# Design review: a nanobody against a β-strand surface on a DUF177 domain protein

This site poses a mixed chemical problem. Exposed strands present aromatic and aliphatic side chains that invite greasy contacts, but lysines and glutamates stand among them. A binder must cover the hydrophobic patches without burying a charge unanswered, and it can also hydrogen bond to the strand backbone.

The target is a DUF177 domain-containing protein from Helicobacter, and the binder is a nanobody, a single antibody domain that binds mainly through three loops, CDR1 to CDR3. Structures and outcomes alike are computed: whether a variant is said to bind better rests on how its modelled interface scores, not on any measurement.

Target sequence: MRIAFRKVYSGPKEIHCELDVDSSYIDEHEKAFLSGNIERVSPKLVKFQGKLYAKLELICVKSGEPFYKVIEQDLTLYFSDGIWNIQSQTLAIESLDVIEFFDGFIDFDFVLKSEIESIRLDYNVKE

Starting nanobody sequence: QVQLVESGGGLVQSGDSLRLSCTASGRISDFVLMGWYRQAPGKRRELVADIWVPGTASYADSVKGRFTISRDNTKDTVYLQMNSLKPEDTAVYYCNAYRARSDLDYWGKGTQVTVSS

Residues are numbered sequentially along each chain. The modelled site centers on target strand residues Phe33, Tyr53, Lys55, Val70 and Glu72, with Lys126 and Glu127 in a nearby loop. In the starting design, CDR2 does much of the work. Trp52 spreads over Lys31, Phe33, Tyr53, Ala54, Lys55 and Val70. Val53 and Pro54 lie against Tyr53, Pro54 and Thr56 reach Phe33, and Ser58 hydrogen bonds to Lys31. From CDR1, Val32 meets Tyr53 and Glu72 while Leu33 meets Val70, which Tyr98 of CDR3 also contacts. This design is the first template.

## Variant 1: proline 54 to tryptophan

This mutation puts a large aromatic side chain in CDR2. The variant is less likely to bind, by the model, and the template stays as it is. Pro54 is a compact residue resting against the target's Phe33 and Tyr53. With tryptophan, the prediction settles on no reliable placement, so its contacts can't be read. Aromatic neighbors might seem to welcome another ring, but the bulk of tryptophan is probably too much for the space proline fills.

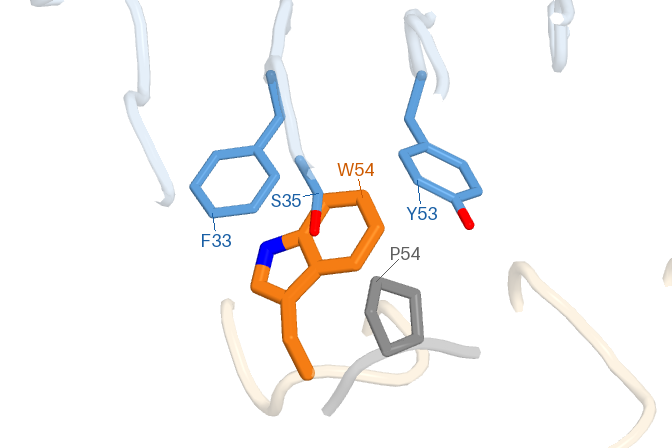
Close-up of proline 54 to tryptophan, with the old side chain in gray, the new one in orange and target residues Phe33, Ser35 and Tyr53 in blue. Throughout, dashed lines are the polar contacts of just the one model drawn; a bond that most other predictions lack is treated as absent in the text.

## Variant 2: valine 32 to phenylalanine

Here a CDR1 side chain grows from a small aliphatic group to an aromatic ring. Predicted binding is reduced, and the template is kept. Val32 sits against the target's Tyr53 and the side chain of Glu72. The model gives no dependable position for Phe32, so what replaces those contacts is unknown. A likely reason is size: phenylalanine needs more room than valine does.

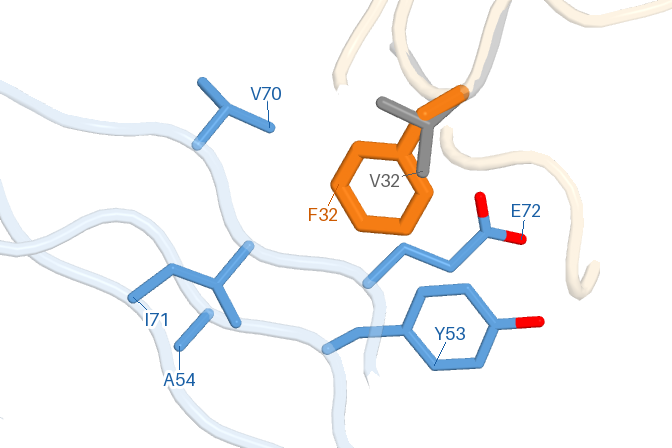
Close-up of valine 32 to phenylalanine, laid onto the earlier design's pose, with target residues Tyr53, Val70 and Glu72 among those drawn.

## Variant 3: serine 58 to arginine

This CDR2 mutation exchanges a small polar residue for a long, positively charged one. The result is a predicted loss, so the template does not change. Ser58 hydrogen bonds to the target's Lys31. Arg58 has no trustworthy modelled pose, but the chemistry is unpromising: arginine and lysine both carry positive charge, and repulsion between them may well contribute.

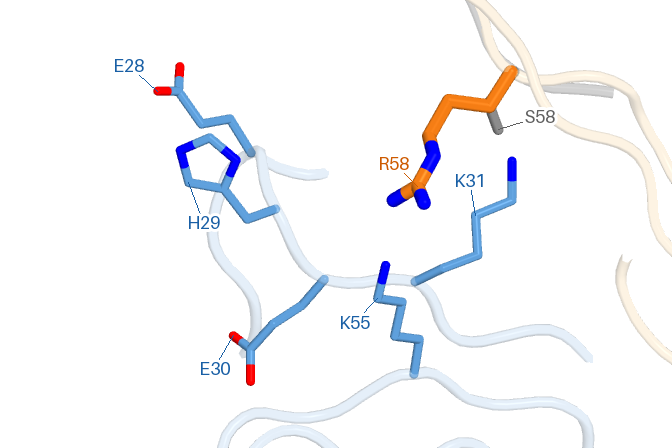
Close-up of serine 58 to arginine, laid onto the earlier design's pose, with target residues Lys31 and Lys55 among those drawn.

## Variant 4: tryptophan 52 to phenylalanine

The mutation keeps an aromatic residue at the middle of CDR2 but makes it smaller. By the model, this variant is less likely to bind than the template, which is retained. Trp52 is the broadest contact in the design, touching Lys31, Phe33, Tyr53, Ala54, Lys55 and Val70. The placement of Phe52 is uncertain. Its smaller ring probably cannot cover the same surface.

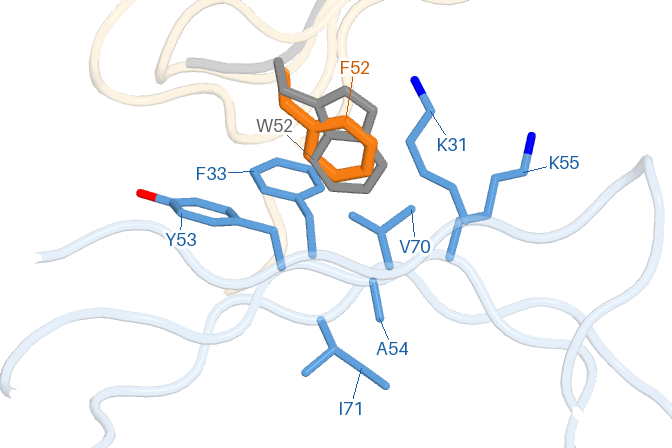
Close-up of tryptophan 52 to phenylalanine, with target residues Phe33, Tyr53, Lys55 and Val70 among those drawn.

## Variant 5: arginine 101 to asparagine

In CDR3, a long charged side chain gives way to a shorter, neutral amide. This brings a large predicted gain, and the variant becomes the new template. Arg101 makes no steady contact with the target. Asn101 makes two hydrogen bonds: its backbone pairs with the backbone of Val70, and its side chain bonds to the backbone of Glu72. Elsewhere, Val32 now reaches Val70, Tyr37 in the framework hydrogen bonds to Lys55, and Tyr98 also contacts Lys55. The compact, polar amide appears well suited to the exposed strand backbone.

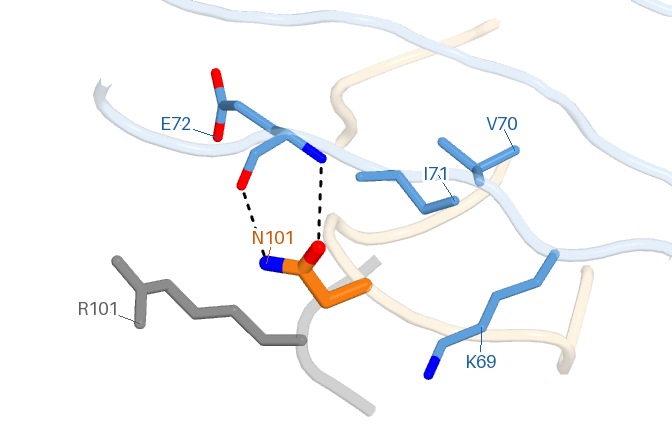
Close-up of arginine 101 to asparagine, with the old binder laid onto the new pose and target residues Val70 and Glu72 among those drawn.

## Variant 6: threonine 56 to valine

This CDR2 mutation barely alters the side chain's size but removes its hydroxyl group. Predicted binding is greatly reduced, and the template carries on. Thr56 lies against the target's His16 and Phe33, whereas Val56 has no lasting contact. The losses spread: Leu33 leaves Val70, and both Tyr37 and Tyr98 lose Lys55. The missing polarity may matter, but Thr56 shows no hydrogen bond to the target, so the contacts do not explain why so small a change costs so much.

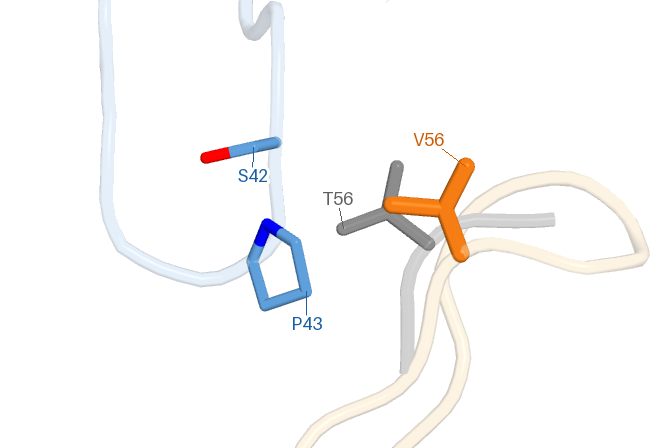
Close-up of threonine 56 to valine, with the old binder laid onto the new pose and target residues Ser42 and Pro43 drawn.

## Variant 7: proline 54 to threonine, threonine 56 to isoleucine, asparagine 101 to histidine

Two CDR2 mutations are combined with one in CDR3. Together they give a predicted loss, and the template stands. Thr54 keeps Tyr53 but gives up Phe33; Ile56 keeps Phe33 but gives up His16. His101 retains both hydrogen bonds, to the backbones of Val70 and Glu72. Tyr98 loses Lys55, and Ala100 loses its contact with Glu72. The thinner CDR2 contacts are a plausible cause, though the three mutations cannot be separated.

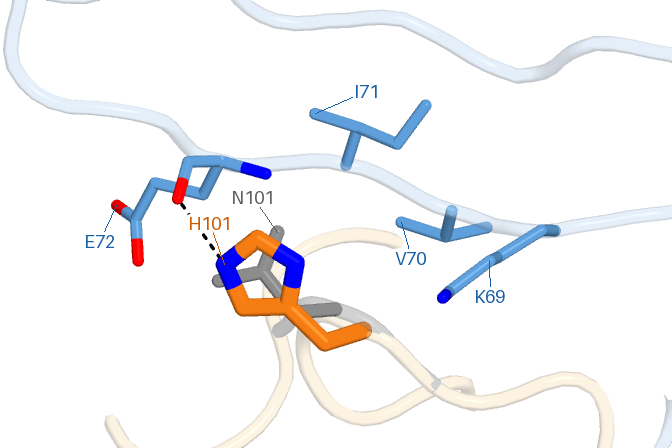
Close-up of asparagine 101 to histidine, with target residues Lys69, Val70, Ile71 and Glu72 drawn.

## Variant 8: proline 54 to methionine, serine 102 to isoleucine, leucine 104 to tyrosine

One CDR2 mutation joins two in CDR3. The combination is far less likely to bind, by the model, and is not carried forward. In the template, Pro54 covers Phe33 and Tyr53, the backbone of Ser102 hydrogen bonds to the backbone of Val70, and Leu104 only grazes Glu127. None of the three new residues has a confident position. The contacts therefore cannot show which mutation does the harm, or whether all do.

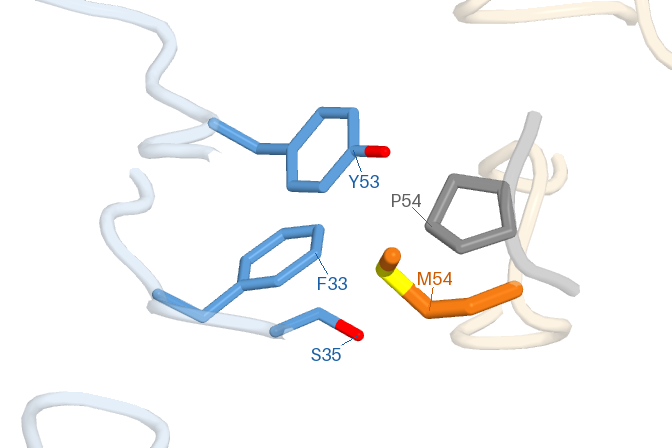
Close-up of proline 54 to methionine, with target residues Phe33, Ser35 and Tyr53 drawn.

## Variant 9: leucine 33 to valine, asparagine 101 to tyrosine, aspartic acid 103 to serine

This variant trims a CDR1 side chain and changes two residues in CDR3. Predicted binding is reduced, leaving the template in place. Val33 still meets Val70. Tyr101 keeps both backbone-directed hydrogen bonds and adds contacts with Glu72 and Gln73. Ser103 keeps its hydrogen bond to the backbone of Glu127 and its contact with Phe67, but loses Lys69 and Lys126. Val53 and Ala100 also lose their contacts with Tyr53 and Glu72. Giving up a negative charge near two lysines may hurt, although Asp103 also sits close to the like-charged Glu127, and the mutations are not tested apart.

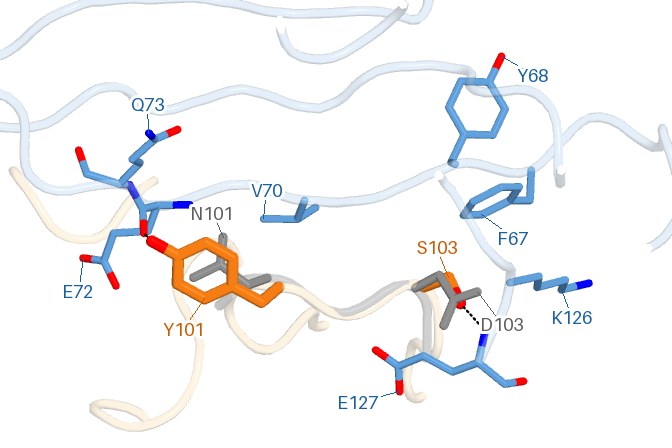
Close-up of aspartic acid 103 to serine and asparagine 101 to tyrosine, with target residues Phe67, Glu72, Lys126 and Glu127 among those drawn.

## Variant 10: asparagine 101 to glutamic acid

A neutral amide in CDR3 becomes a negatively charged acid. The outcome is a large predicted loss, and the template keeps Asn101. Both of that residue's hydrogen bonds vanish, and Glu101 finds no stable partner on the target. Tyr37 and Tyr98 lose Lys55, and Ala100 loses Glu72. Placing a negative charge near the target's Glu72 is probably unfavorable.

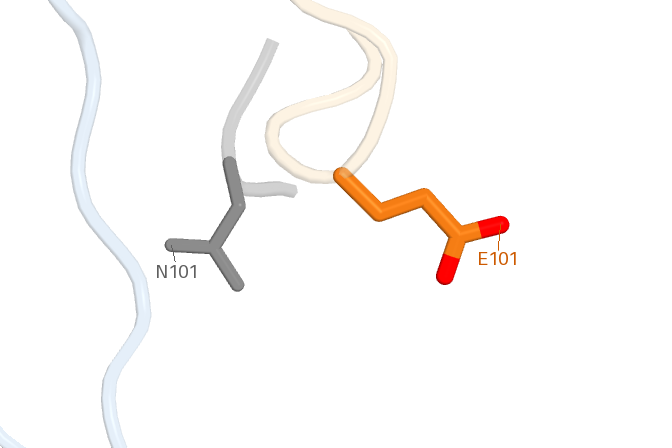
Close-up of asparagine 101 to glutamic acid, with the old binder laid onto the new pose and no target residue drawn.

## Variant 11: serine 102 to leucine

This mutation replaces a small polar CDR3 residue with a larger, greasy one. It is less likely to bind, by the model, so Ser102 remains in the template. The backbone hydrogen bond between Ser102 and Val70 is lost, and Leu102 makes only light contact with Lys69, Val70 and Glu127. Val53 also loses Tyr53, and Tyr98 loses Lys55. A bulky hydrophobic side chain seems a poor match for a spot flanked by charged residues.

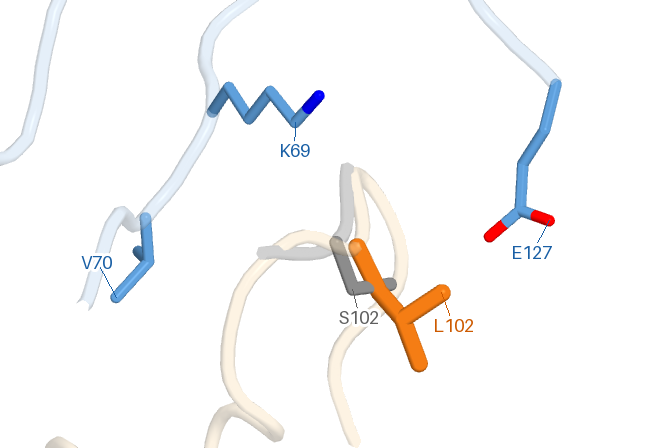
Close-up of serine 102 to leucine, with target residues Lys69, Val70 and Glu127 drawn.

## Variant 12: asparagine 101 to serine

The CDR3 side chain stays polar and neutral but becomes shorter. Even so, predicted binding falls sharply, and the mutation is dropped. Ser101 has neither of the hydrogen bonds that Asn101 makes to Val70 and Glu72, nor any steady contact in their place. Val32 loses Val70, while Tyr37 and Tyr98 lose Lys55. Serine's shorter reach is a reasonable explanation.

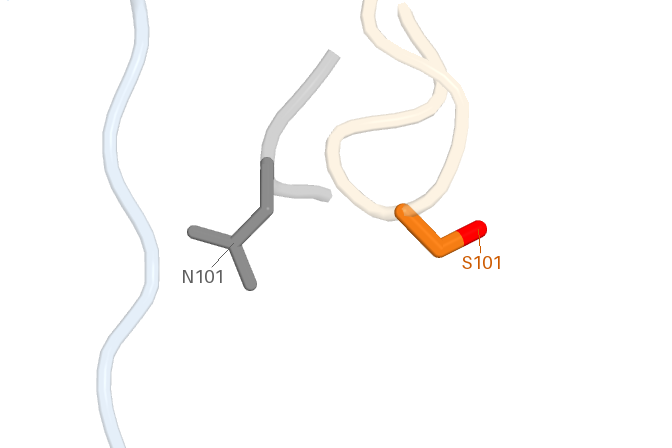
Close-up of asparagine 101 to serine, with the old binder laid onto the new pose and no target residue drawn.

## Variant 13: valine 53 to arginine

In CDR2, a small hydrophobic residue becomes a long, positively charged one. Predicted binding is improved, and Arg53 enters the template alongside Asn101. Val53 rests against Tyr53 of the target. Arg53 leaves that ring and forms a salt bridge with Glu72. The gain comes despite losing the hydrogen bond from Tyr37 to Lys55 and Ala100's fuller contact with Glu72. Opposite charges offer a simple rationale: arginine answers an acidic residue that valine cannot.

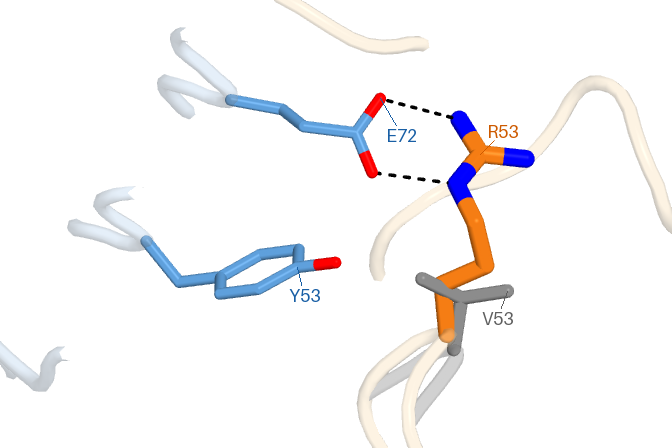
Close-up of valine 53 to arginine, with target residues Tyr53 and Glu72 drawn.

## Variant 14: serine 58 to phenylalanine

This mutation introduces a large aromatic ring near the end of CDR2. Predicted binding is essentially unchanged, and the template keeps Ser58. The hydrogen bond to Lys31 disappears, but Phe58 lies against Glu18, Lys31 and Phe33, and Tyr37 regains its hydrogen bond to Lys55. The added hydrophobic contact may roughly offset the lost polar one.

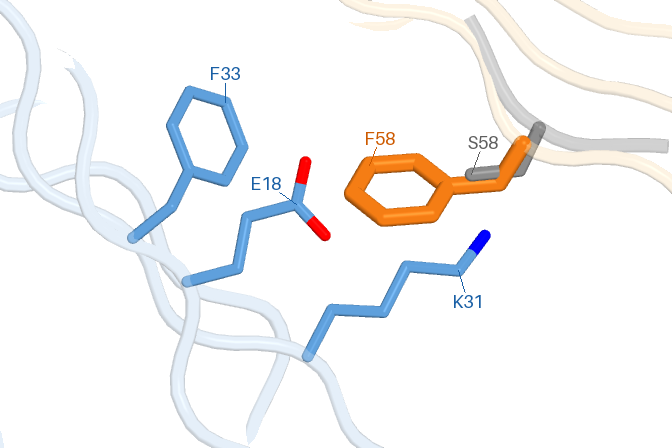
Close-up of serine 58 to phenylalanine, with target residues Glu18, Lys31 and Phe33 drawn.

## Variant 15: tryptophan 52 to tyrosine

The central CDR2 residue stays aromatic, now with a smaller ring bearing a hydroxyl group. The model predicts a large loss, and Trp52 stays. The template's tryptophan spans six target residues, from Lys31 and Phe33 across to Val70. Tyr52 has no confident pose, so its own contacts are unknown. As with phenylalanine here, reduced aromatic surface is the likeliest reason.

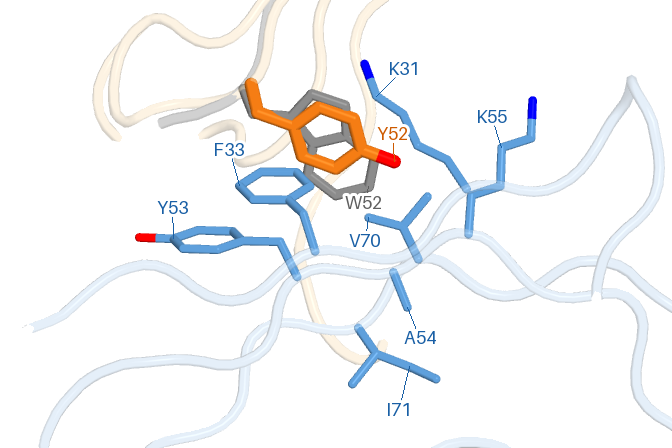
Close-up of tryptophan 52 to tyrosine, with target residues Phe33, Tyr53, Lys55 and Val70 among those drawn.

## Variant 16: alanine 57 to threonine, alanine 100 to serine, serine 102 to threonine

One CDR2 mutation and two in CDR3 each introduce or keep a small hydroxyl-bearing side chain. The set yields a predicted gain and becomes the template. Thr57, where alanine has no steady contact, just reaches Lys31. Ser100 sits more firmly against Glu72 than Ala100 does. Thr102 preserves the backbone hydrogen bond to Val70 and adds one to Glu127. Tyr37 recovers its hydrogen bond to Lys55, and Pro54 also meets Ser35. Small polar groups suit this charged edge, but the credit cannot be divided among the three.

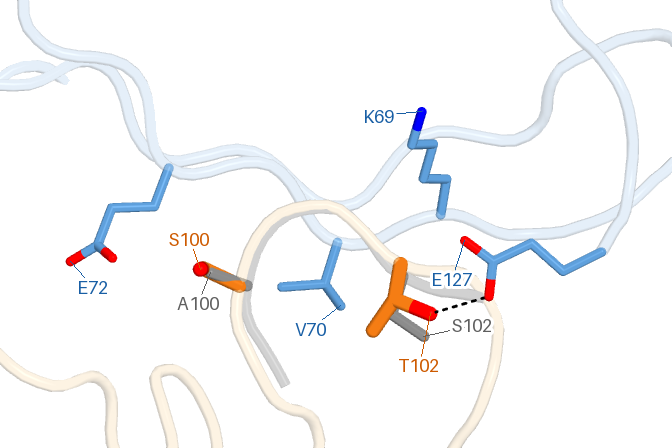
Close-up of serine 102 to threonine and alanine 100 to serine, with target residues Lys69, Val70, Glu72 and Glu127 drawn.

## The resulting design

The best design overall is variant 16, which combines Asn101, Arg53, Thr57, Ser100 and Thr102. Its predicted binding is far better than the starting design's, and its modelled interface is confident.

Final nanobody sequence: QVQLVESGGGLVQSGDSLRLSCTASGRISDFVLMGWYRQAPGKRRELVADIWRPGTTSYADSVKGRFTISRDNTKDTVYLQMNSLKPEDTAVYYCNAYRSNTDLDYWGKGTQVTVSS

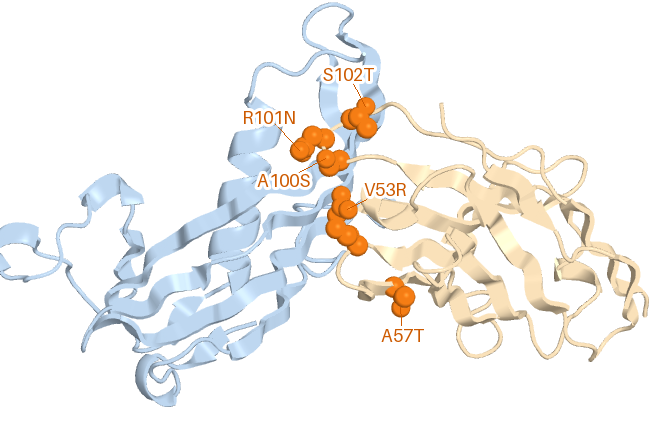
The whole final complex, with the target in pale blue, the binder in pale orange and the side chains that differ from the start as orange spheres.

## What this target wants from a binder

The predictions favor a broad aromatic anchor at position 52. Tryptophan covers the patch from Lys31 and Phe33 to Val70, and neither phenylalanine nor tyrosine replaces it. Around it, compact side chains fare best. Pro54 outperforms tryptophan, and the threonine and methionine versions also fall short, though only in combinations. Val32 is preferred to phenylalanine. Thr56 should stay: valine is costly, and isoleucine appears only in a losing group.

At position 101, the predictions favor asparagine, which hydrogen bonds to the strand backbone at Val70 and Glu72. Arginine, glutamic acid and serine all do much worse. Histidine and tyrosine keep those bonds, but only in losing combinations, so their own effect is unresolved.

Charge should be matched locally. A positive side chain at position 53 can pair with Glu72, while one at position 58, near Lys31, is disfavored. Serine and phenylalanine perform about equally at 58. At position 102, a small hydroxyl-bearing residue is the better choice: leucine loses, isoleucine loses as part of a group, and threonine belongs to a winning one. Asp103 is worth keeping for its contacts with Phe67, Lys126 and Glu127, although its only replacement was tested alongside other changes.

The pattern to avoid is bulk where the fit is compact, grease beside the charged edge near Glu127, and any CDR3 change that gives up hydrogen bonds to the strand backbone.